# Designing a Nanobody Against an ASCH Domain-Containing Protein

## The target and its site

The target is an ASCH domain-containing protein from the bacterium Hymenobacter; the sequence shown may be only one domain of it. ASCH domains are related to the PUA family of folds and are thought to bind RNA.

Target sequence: MNSLDKVRSWVEMGKQIGKAVRCERGEQPAWLSVGIQKWEGTYKLYISEIREADMTAEKFIRNDLLSYASFEKLLDAYPGQTVPIEELAPLKGQRLFNPRFKDYLYE

The site combines three kinds of surface. Strand residues A20, W31, I50 and L65 and helix residue M55 offer greasy or aromatic contacts, and F60, L96, F97 and F101 add more from loops. Acidic E52 and E58 sit nearby, along with basic R22 and R95. The loop from G93 to N98 also exposes backbone that can form hydrogen bonds.

The binder is a nanobody, a single antibody domain that reaches its target mainly through three loops, CDR1 to CDR3. Residues are numbered sequentially along each chain.

Starting design: DVQLQESGGGLVQAGGSLRLSCAASGSVPFGIVTGWWRQAPGKEREFVARIFLGDRTDLADSVKGRFTISIDSAENTLALQMNRLKPEDTAVYYCFALFLKSYWGQGTQVTVSS

The two are predicted to dock like this:
Amino acid sequence: MNSLDKVRSWVEMGKQIGKAVRCERGEQPAWLSVGIQKWEGTYKLYISEIREADMTAEKFIRNDLLSYASFEKLLDAYPGQTVPIEELAPLKGQRLFNPRFKDYLYE
Amino acid sequence: DVQLQESGGGLVQAGGSLRLSCAASGSVPFGIVTGWWRQAPGKEREFVARIFLGDRTDLADSVKGRFTISIDSAENTLALQMNRLKPEDTAVYYCFALFLKSYWGQGTQVTVSS
Repeated sequence: MNSLDKVRSWVEMGKQIGKAVRCERGEQPAWLSVGIQKWEGTYKLYISEIREADMTAEKFIRNDLLSYASFEKLLDAYPGQTVPIEELAPLKGQRLFNPRFKDYLYE
Repeated sequence: DVQLQESGGGLVQAGGSLRLSCAASGSVPFGIVTGWWRQAPGKEREFVARIFLGDRTDLADSVKGRFTISIDSAENTLALQMNRLKPEDTAVYYCFALFLKSYWGQGTQVTVSS
């Protein structure tokens, strides 16, 4: 578990940080993924949930990319119950999302 | 867009080894899950191995103990080390990445002769 100061430092450096956890959803396992990255002055929050069986079909339960004007505004909106923000860390050759996109809701 | 390119396939005798590689082009190489599926003639594409975010791995029961999956972040490549190969491992092997949507490579043929 990381300190909030360390998490803030990674975000302000522009690193993409994230974590995915396996969740029990009845008889089918699902994965909840959360990621943060500062991009061009905005703070991006990515949240997705997908069942393992649906990954090759792109059938997401949730697939949201949200933007905030400050780290504090992102913190206020952060859904910390399942994946506390202190558990997020830089990724090893994987990326959760493309920060160039403004919002997946406007596809 | 992300494009995936497999390499390392070929013909090998039973008991041998191969190492497959997958390179991603574009701005983001791998997503929340990346891995390998395979398809033998006349069969459906089946899961082989995948890496979830944070280096958590999952392998099909048929390849546990023989195959290893890894990401080389310095070279931005996904690898599948295949040891103790069996004729039933013969298939076209596809690299897969889930990043906003699913991406598949073109496939690389692995043929294991008895």

In the starting model, CDR1 ran along target residues Q94 and R95, using mostly backbone hydrogen bonds. In CDR2, R50 formed a salt bridge with the target's E52, and L53 sat in a greasy patch near L96. In CDR3, L98 nestled among I50, M55 and F60, while S102 bonded to E58.

All structures here are computer models, and whether each change helped or hurt binding was likewise computed, not measured. Each candidate altered the best design so far. Each heading names the mutations, so pause there and guess.

## I51→V

The first candidate carried the CDR2 mutation I51→V and was predicted to bind about as tightly as the starting design, which stayed the best design so far. I51 had only brushed the target's Q94, and V51 made no lasting contact. Trimming a side chain that did so little probably had little to disturb.

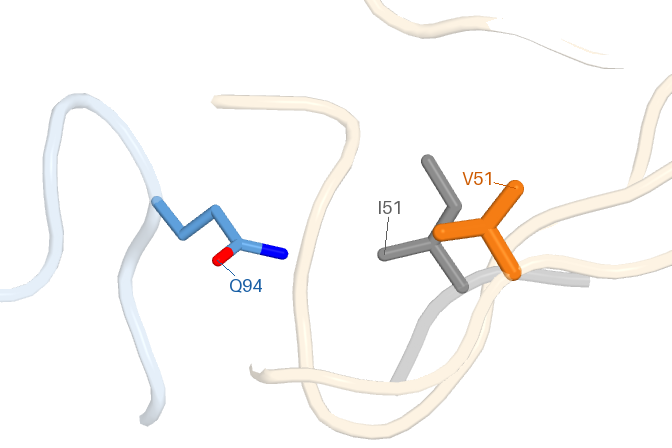
Close-up of I51→V near target residue Q94, with the old side chain in gray, the new one in orange and the target's residues in blue. Here and below, any dashes link polar atoms that lie close in one sampled model; some don't hold up in repeat predictions, and the text doesn't count them.

## L100→M

L100→M, in CDR3, was predicted to bind much more tightly and became the best design so far. L100 had rested on the target's F101 and Y104. M100 instead touched Y46, L65, F97, N98 and F101, and its backbone hydrogen-bonded to N63. Methionine's long, flexible, greasy side chain probably suits this largely aromatic pocket.

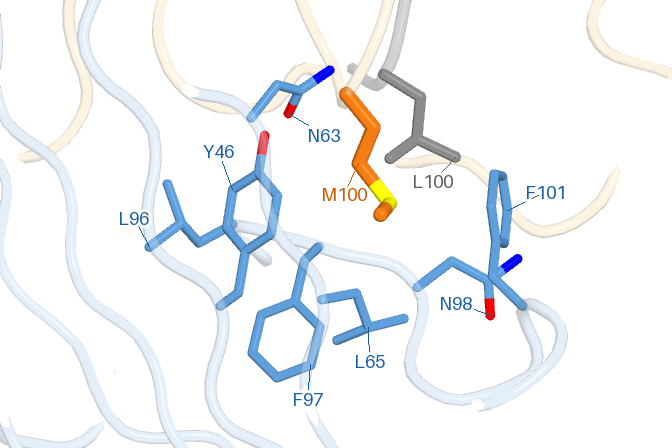
Close-up of L100→M with target residues Y46, N63, L65, L96, F97, N98 and F101.

## L98→F with S102→I

This candidate paired two CDR3 mutations, L98→F and S102→I, and was predicted to bind more weakly, so it was set aside. F98 kept L98's neighbors, I50, M55 and F60. I102 kept the backbone hydrogen bond to E58 and gained contact with T56, but lost the serine side chain's own bond to E58. That lost polar contact may have mattered, though the pair cannot be untangled.

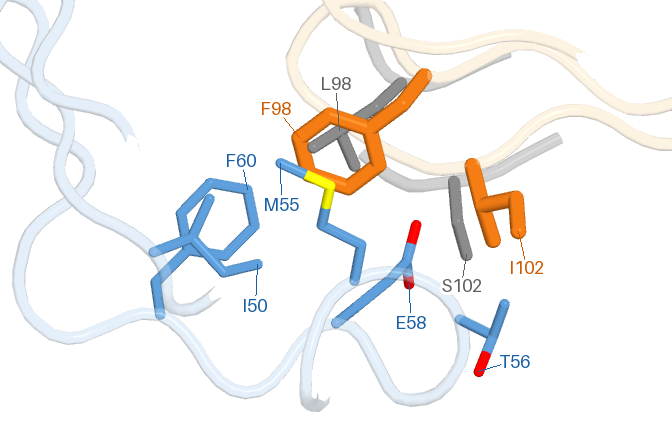
Close-up of L98→F and S102→I with target residues I50, M55, T56, E58 and F60.

## G31→D with S102→D

One mutation here fell in CDR1, G31→D, and the other in CDR3, S102→D. The candidate was predicted to bind much more weakly and was not kept. G31 had lightly touched R95, while S102 had bonded to E58 through both backbone and side chain. The model gave no trustworthy placement for the variant, so its new contacts cannot be read. An acidic D102 facing acidic E58 would be expected to repel it, but the share of each mutation is unknown.

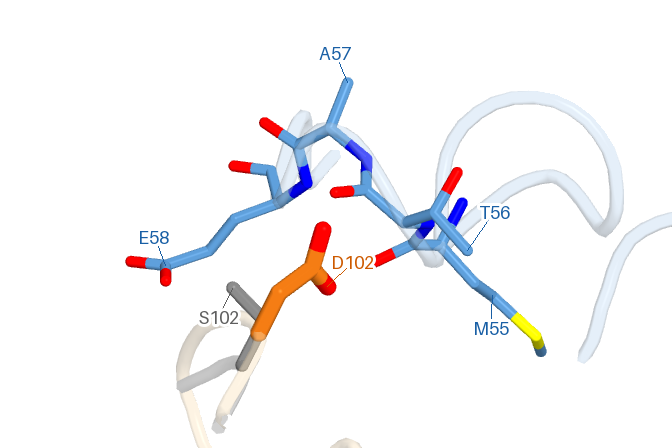
Close-up of S102→D, with the variant laid onto the earlier design's pose, and target residues M55, T56, A57 and E58.

## I32→V

I32→V, in CDR1, was predicted to leave binding about the same, and the best design so far did not change. I32 had leaned on the target's S33; V32 made only faint contact with A20, W31, S33 and L96. The two side chains are both greasy and differ by one carbon, which may be why so little changed.

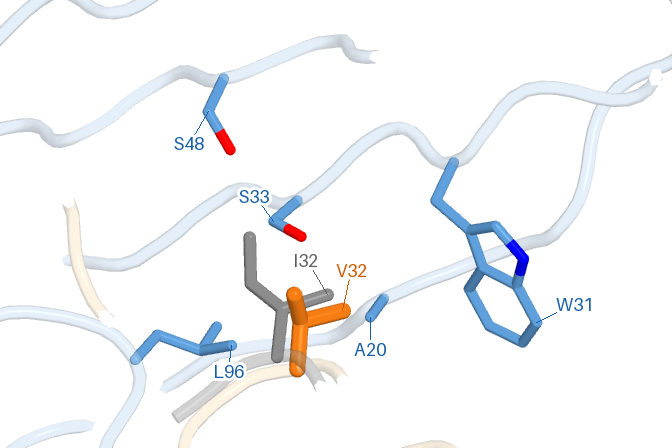
Close-up of I32→V with target residues A20, W31, S33, S48 and L96.

## M100→A with K101→R

Two neighbors in CDR3 changed together, M100→A and K101→R, and the candidate was predicted to bind more weakly. It was dropped. A100 kept the backbone hydrogen bond to N63 but lost the methionine's contacts with Y46, L65, F97, N98 and F101. R101 still lay against E58, as K101 had, and kept the positive charge. The emptied pocket at 100 is the likelier cause, although the pair was never separated.

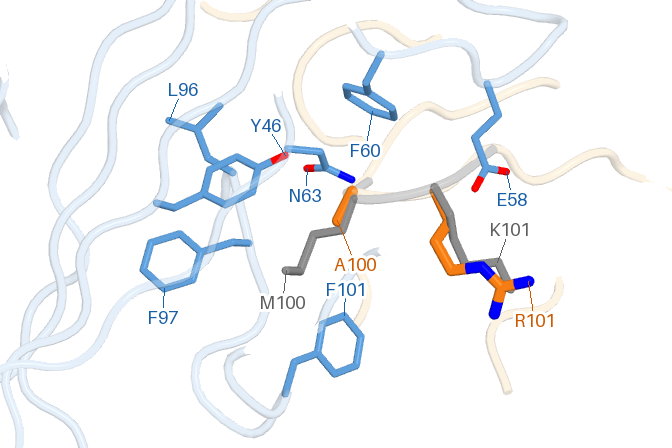
Close-up of M100→A and K101→R with target residues Y46, E58, F60, N63, L96, F97 and F101.

## I32→L

At the same CDR1 position, I32→L was predicted to bind more tightly and became the best design so far. Contact moved from the target's S33 to W31. Leucine and isoleucine are equally large and greasy, so the gain may come from leucine's different branching, which could let it meet the aromatic W31.

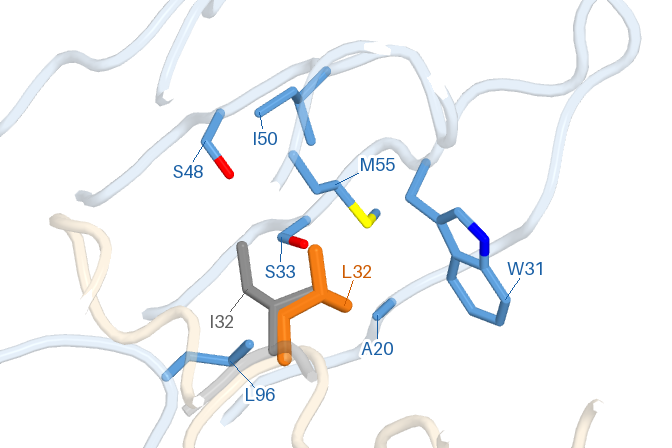
Close-up of I32→L with target residues A20, W31, S33, S48, I50, M55 and L96.

## L98→D

L98→D, in CDR3, was predicted to bind much more weakly, and the best design so far stood. L98 had been surrounded by I50, M55 and F60. The variant had no dependable modelled pose, so there are no new contacts to compare. Placing a negative charge among three greasy residues is plainly unfavorable, and this was the only mutation made.

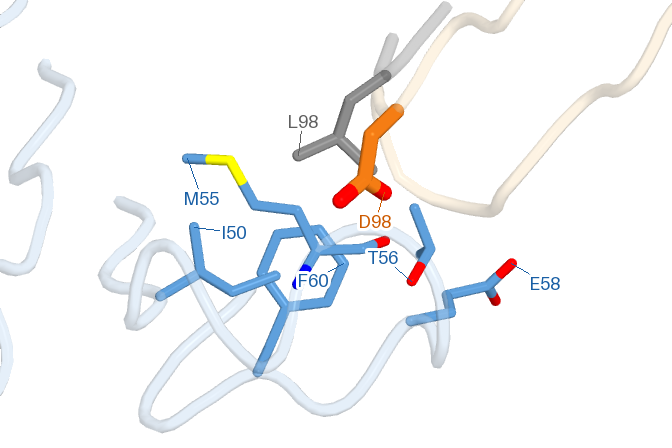
Close-up of L98→D, with the variant laid onto the earlier design's pose, and target residues I50, M55, T56, E58 and F60.

## S27→V

S27→V, at the start of CDR1, was predicted to make no real difference, so it was not carried forward. Neither S27 nor V27 held a lasting contact with the target. A side chain that stays clear of the surface would be expected to have little influence.

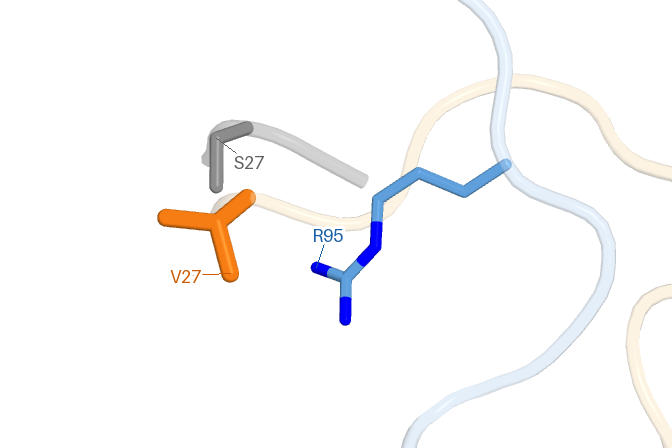
Close-up of S27→V with target residue R95.

## F99→N

F99→N, in CDR3, was predicted to bind about as tightly as before, and the best design so far was retained. F99 had spread over R95, L96, F97 and N98, whereas N99 touched only L96. Elsewhere, F30 gained a backbone hydrogen bond with R95, L32 reached M55, and the side chain of S73 bonded to the backbone of K92. These gains may have offset the lost aromatic contact.

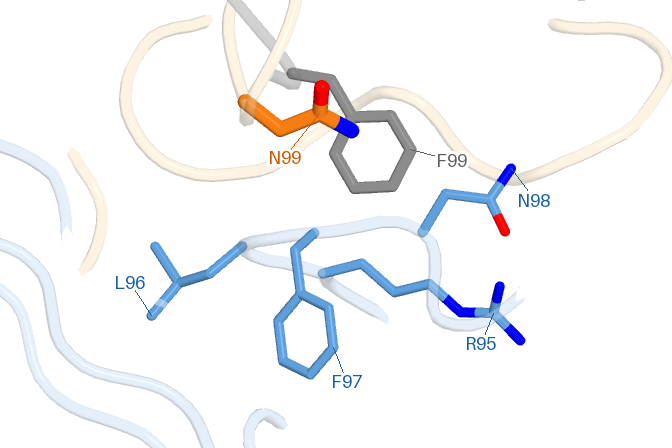
Close-up of F99→N with target residues R95, L96, F97 and N98.

## F30→Q with F96→W

This candidate joined F30→Q in CDR1 to F96→W in CDR3. It was predicted to bind more tightly and became the best design so far. F30 had just grazed Q94; Q30 settled against it, and its side chain hydrogen-bonded to the backbone of R95. W96 kept F96's contact with T56 and added M55. G31 also gained a backbone hydrogen bond with R95. A polar side chain by exposed backbone and a larger aromatic by M55 both make sense, but the gain belongs to the pair.

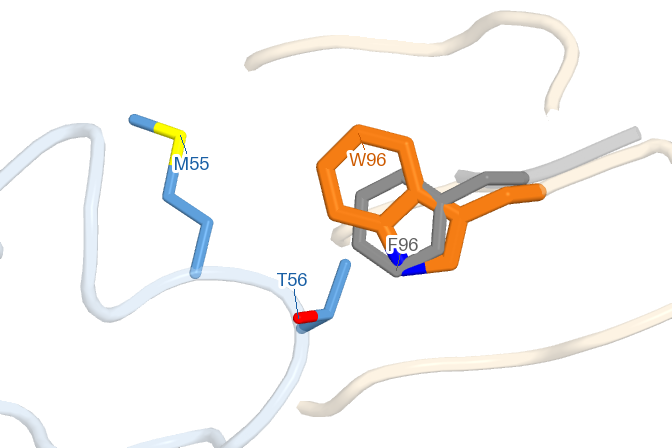
Close-up of F96→W with target residues M55 and T56.

## G31→L

G31→L, in CDR1, was predicted to bind more weakly and was not adopted. The backbone hydrogen bond between G31 and R95 disappeared, and L31 found no lasting contact. Nearby, Q30 lost its bond to the backbone of R95, and the salt bridge between the binder's R50 and the target's E52 was also lost. Glycine has no side chain, so adding one here may have pushed the loop out of place.

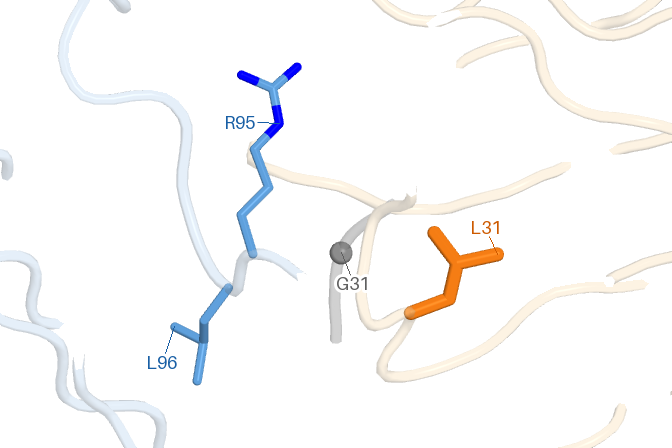
Close-up of G31→L with target residues R95 and L96.

## L53→E with L98→F

L53→E in CDR2 was combined with L98→F in CDR3, and the candidate was predicted to bind much more weakly. The best design so far was unchanged. L53 had rested on Q94 and L96, but E53 held no lasting contact; a charged side chain is a poor match for greasy L96. F98 again kept I50, M55 and F60. M100 also lost its bond to N63 and its contact with L65. The blame cannot be divided with certainty.

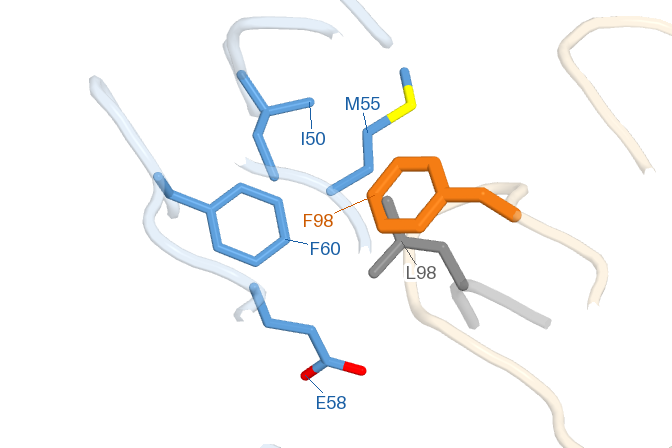
Close-up of L98→F with target residues I50, M55, E58 and F60.

## G31→T

G31→T was predicted to bind much more weakly and was rejected. T31 only skimmed R95, without the backbone hydrogen bond that G31 had made. Q30 formed a backbone bond with R95 in its place, but lost the one from its side chain. As with leucine, any side chain here may disturb the loop. Threonine is smaller than leucine yet fared worse, so size alone does not explain the result.

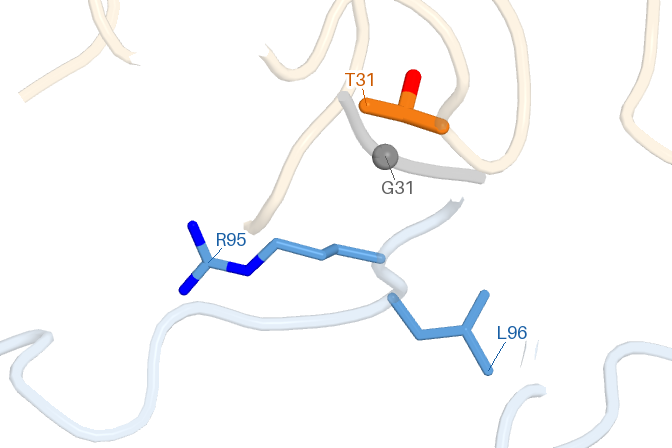
Close-up of G31→T with target residues R95 and L96.

## R56→F with M100→L

The CDR2 mutation R56→F came with M100→L in CDR3. The candidate was predicted to bind much more weakly and was discarded. R56 had lain against W31 and R22, despite sharing R22's positive charge; F56 kept only W31. L100 touched F101 alone and lost the backbone bond to N63. The earlier single change from leucine to methionine suggests that losing M100 was costly, while the effect of R56→F remains unclear.

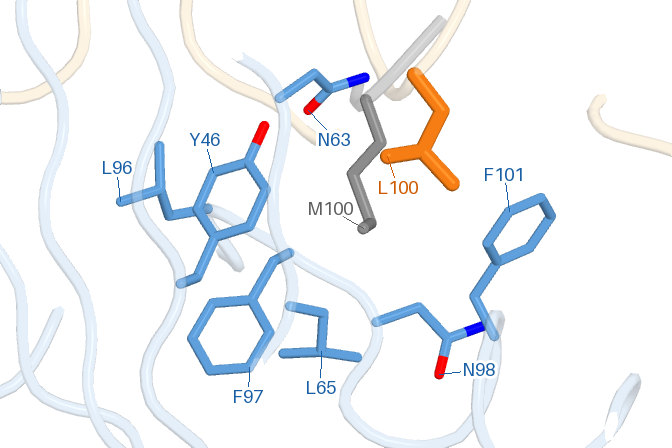
Close-up of M100→L with target residues Y46, N63, L65, L96, F97, N98 and F101.

## W96→F with L98→W

Two CDR3 mutations, W96→F and L98→W, were tried together, and the result was predicted to bind much more weakly. It was not kept. F96 still met M55 and T56, and W98 still met I50, M55 and F60, so the contacts at these positions do not explain the drop. Farther away, G31 lost its backbone bond with R95. Tryptophan may simply be too bulky at 98, but that is only a guess.

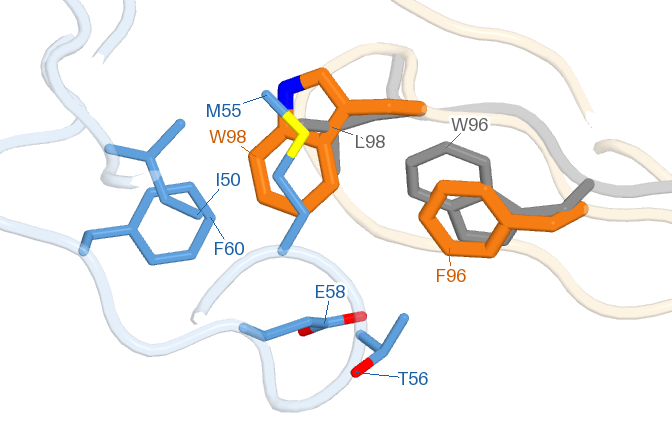
Close-up of L98→W and W96→F with target residues I50, M55, T56, E58 and F60.

## L98→R with S102→G

L98→R and S102→G, both in CDR3, were predicted to bind much more weakly together, and the best design so far stayed in place. L98 had sat among I50, M55 and F60, and S102 had met E58 with a backbone hydrogen bond. No reliable pose emerged, so the new contacts are unknown. A positive charge in a greasy pocket is a likely problem, though the glycine may have contributed.

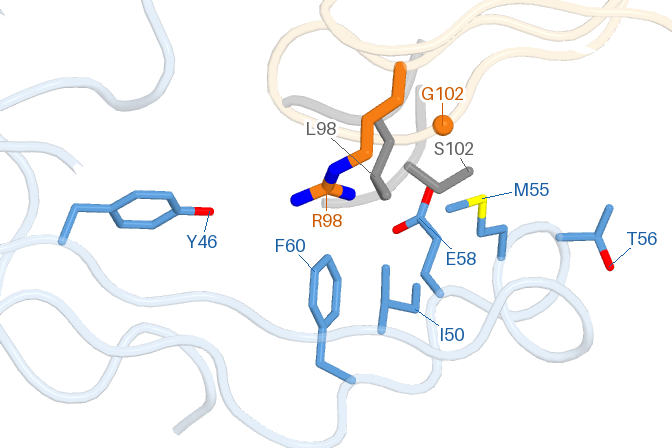
Close-up of L98→R and S102→G with target residues Y46, I50, M55, T56, E58 and F60.

## The final design

The best design overall carried L100→M, I32→L, F30→Q and F96→W, and was predicted to bind much more tightly than the starting design.

Final design: DVQLQESGGGLVQAGGSLRLSCAASGSVPQGLVTGWWRQAPGKEREFVARIFLGDRTDLADSVKGRFTISIDSAENTLALQMNRLKPEDTAVYYCWALFMKSYWGQGTQVTVSS

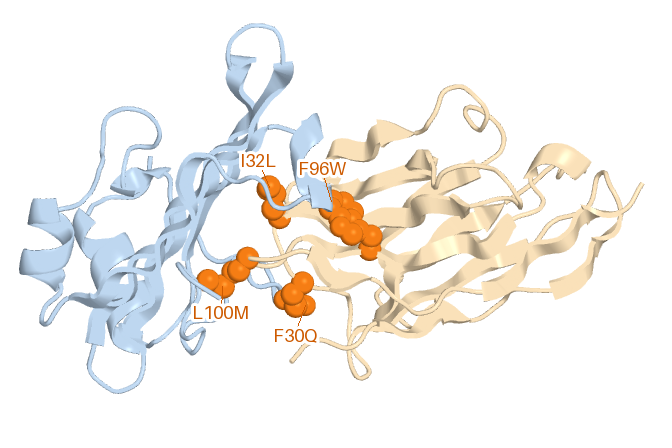
The whole final complex, with the target in pale blue, the binder in pale orange and the side chains that differ from the start shown as orange spheres.

## What this target wants from a binder

The predictions favored a greasy core in CDR3. Position 98 wanted leucine among I50, M55 and F60: aspartate alone was predicted to be very damaging, and phenylalanine, tryptophan and arginine appeared only in paired candidates that also fell. Position 100 wanted methionine, which was favored over leucine in a direct swap; alanine fared worse in a pair. Tryptophan at 96 looked promising beside M55 and T56, but was never tested alone.

In CDR1, position 31 favored glycine, since leucine and threonine each weakened predicted binding. Position 32 favored leucine over isoleucine or valine. Glutamine at 30 suited the exposed backbone of R95, though its benefit was never separated from that of W96.

Other advice is more tentative. Serine at 102 is the safe choice near E58, because every candidate that replaced it fell, always with a second mutation. Leucine at 53 suited L96, and its replacement by glutamate was tested only in a pair. R50, opposite E52, was never varied, but its opposite charge makes it sensible to keep. Positions 27, 51 and 99 tolerated the single changes tried. Above all, the predictions warned against putting charge into the greasy pocket around 98 or a side chain at 31.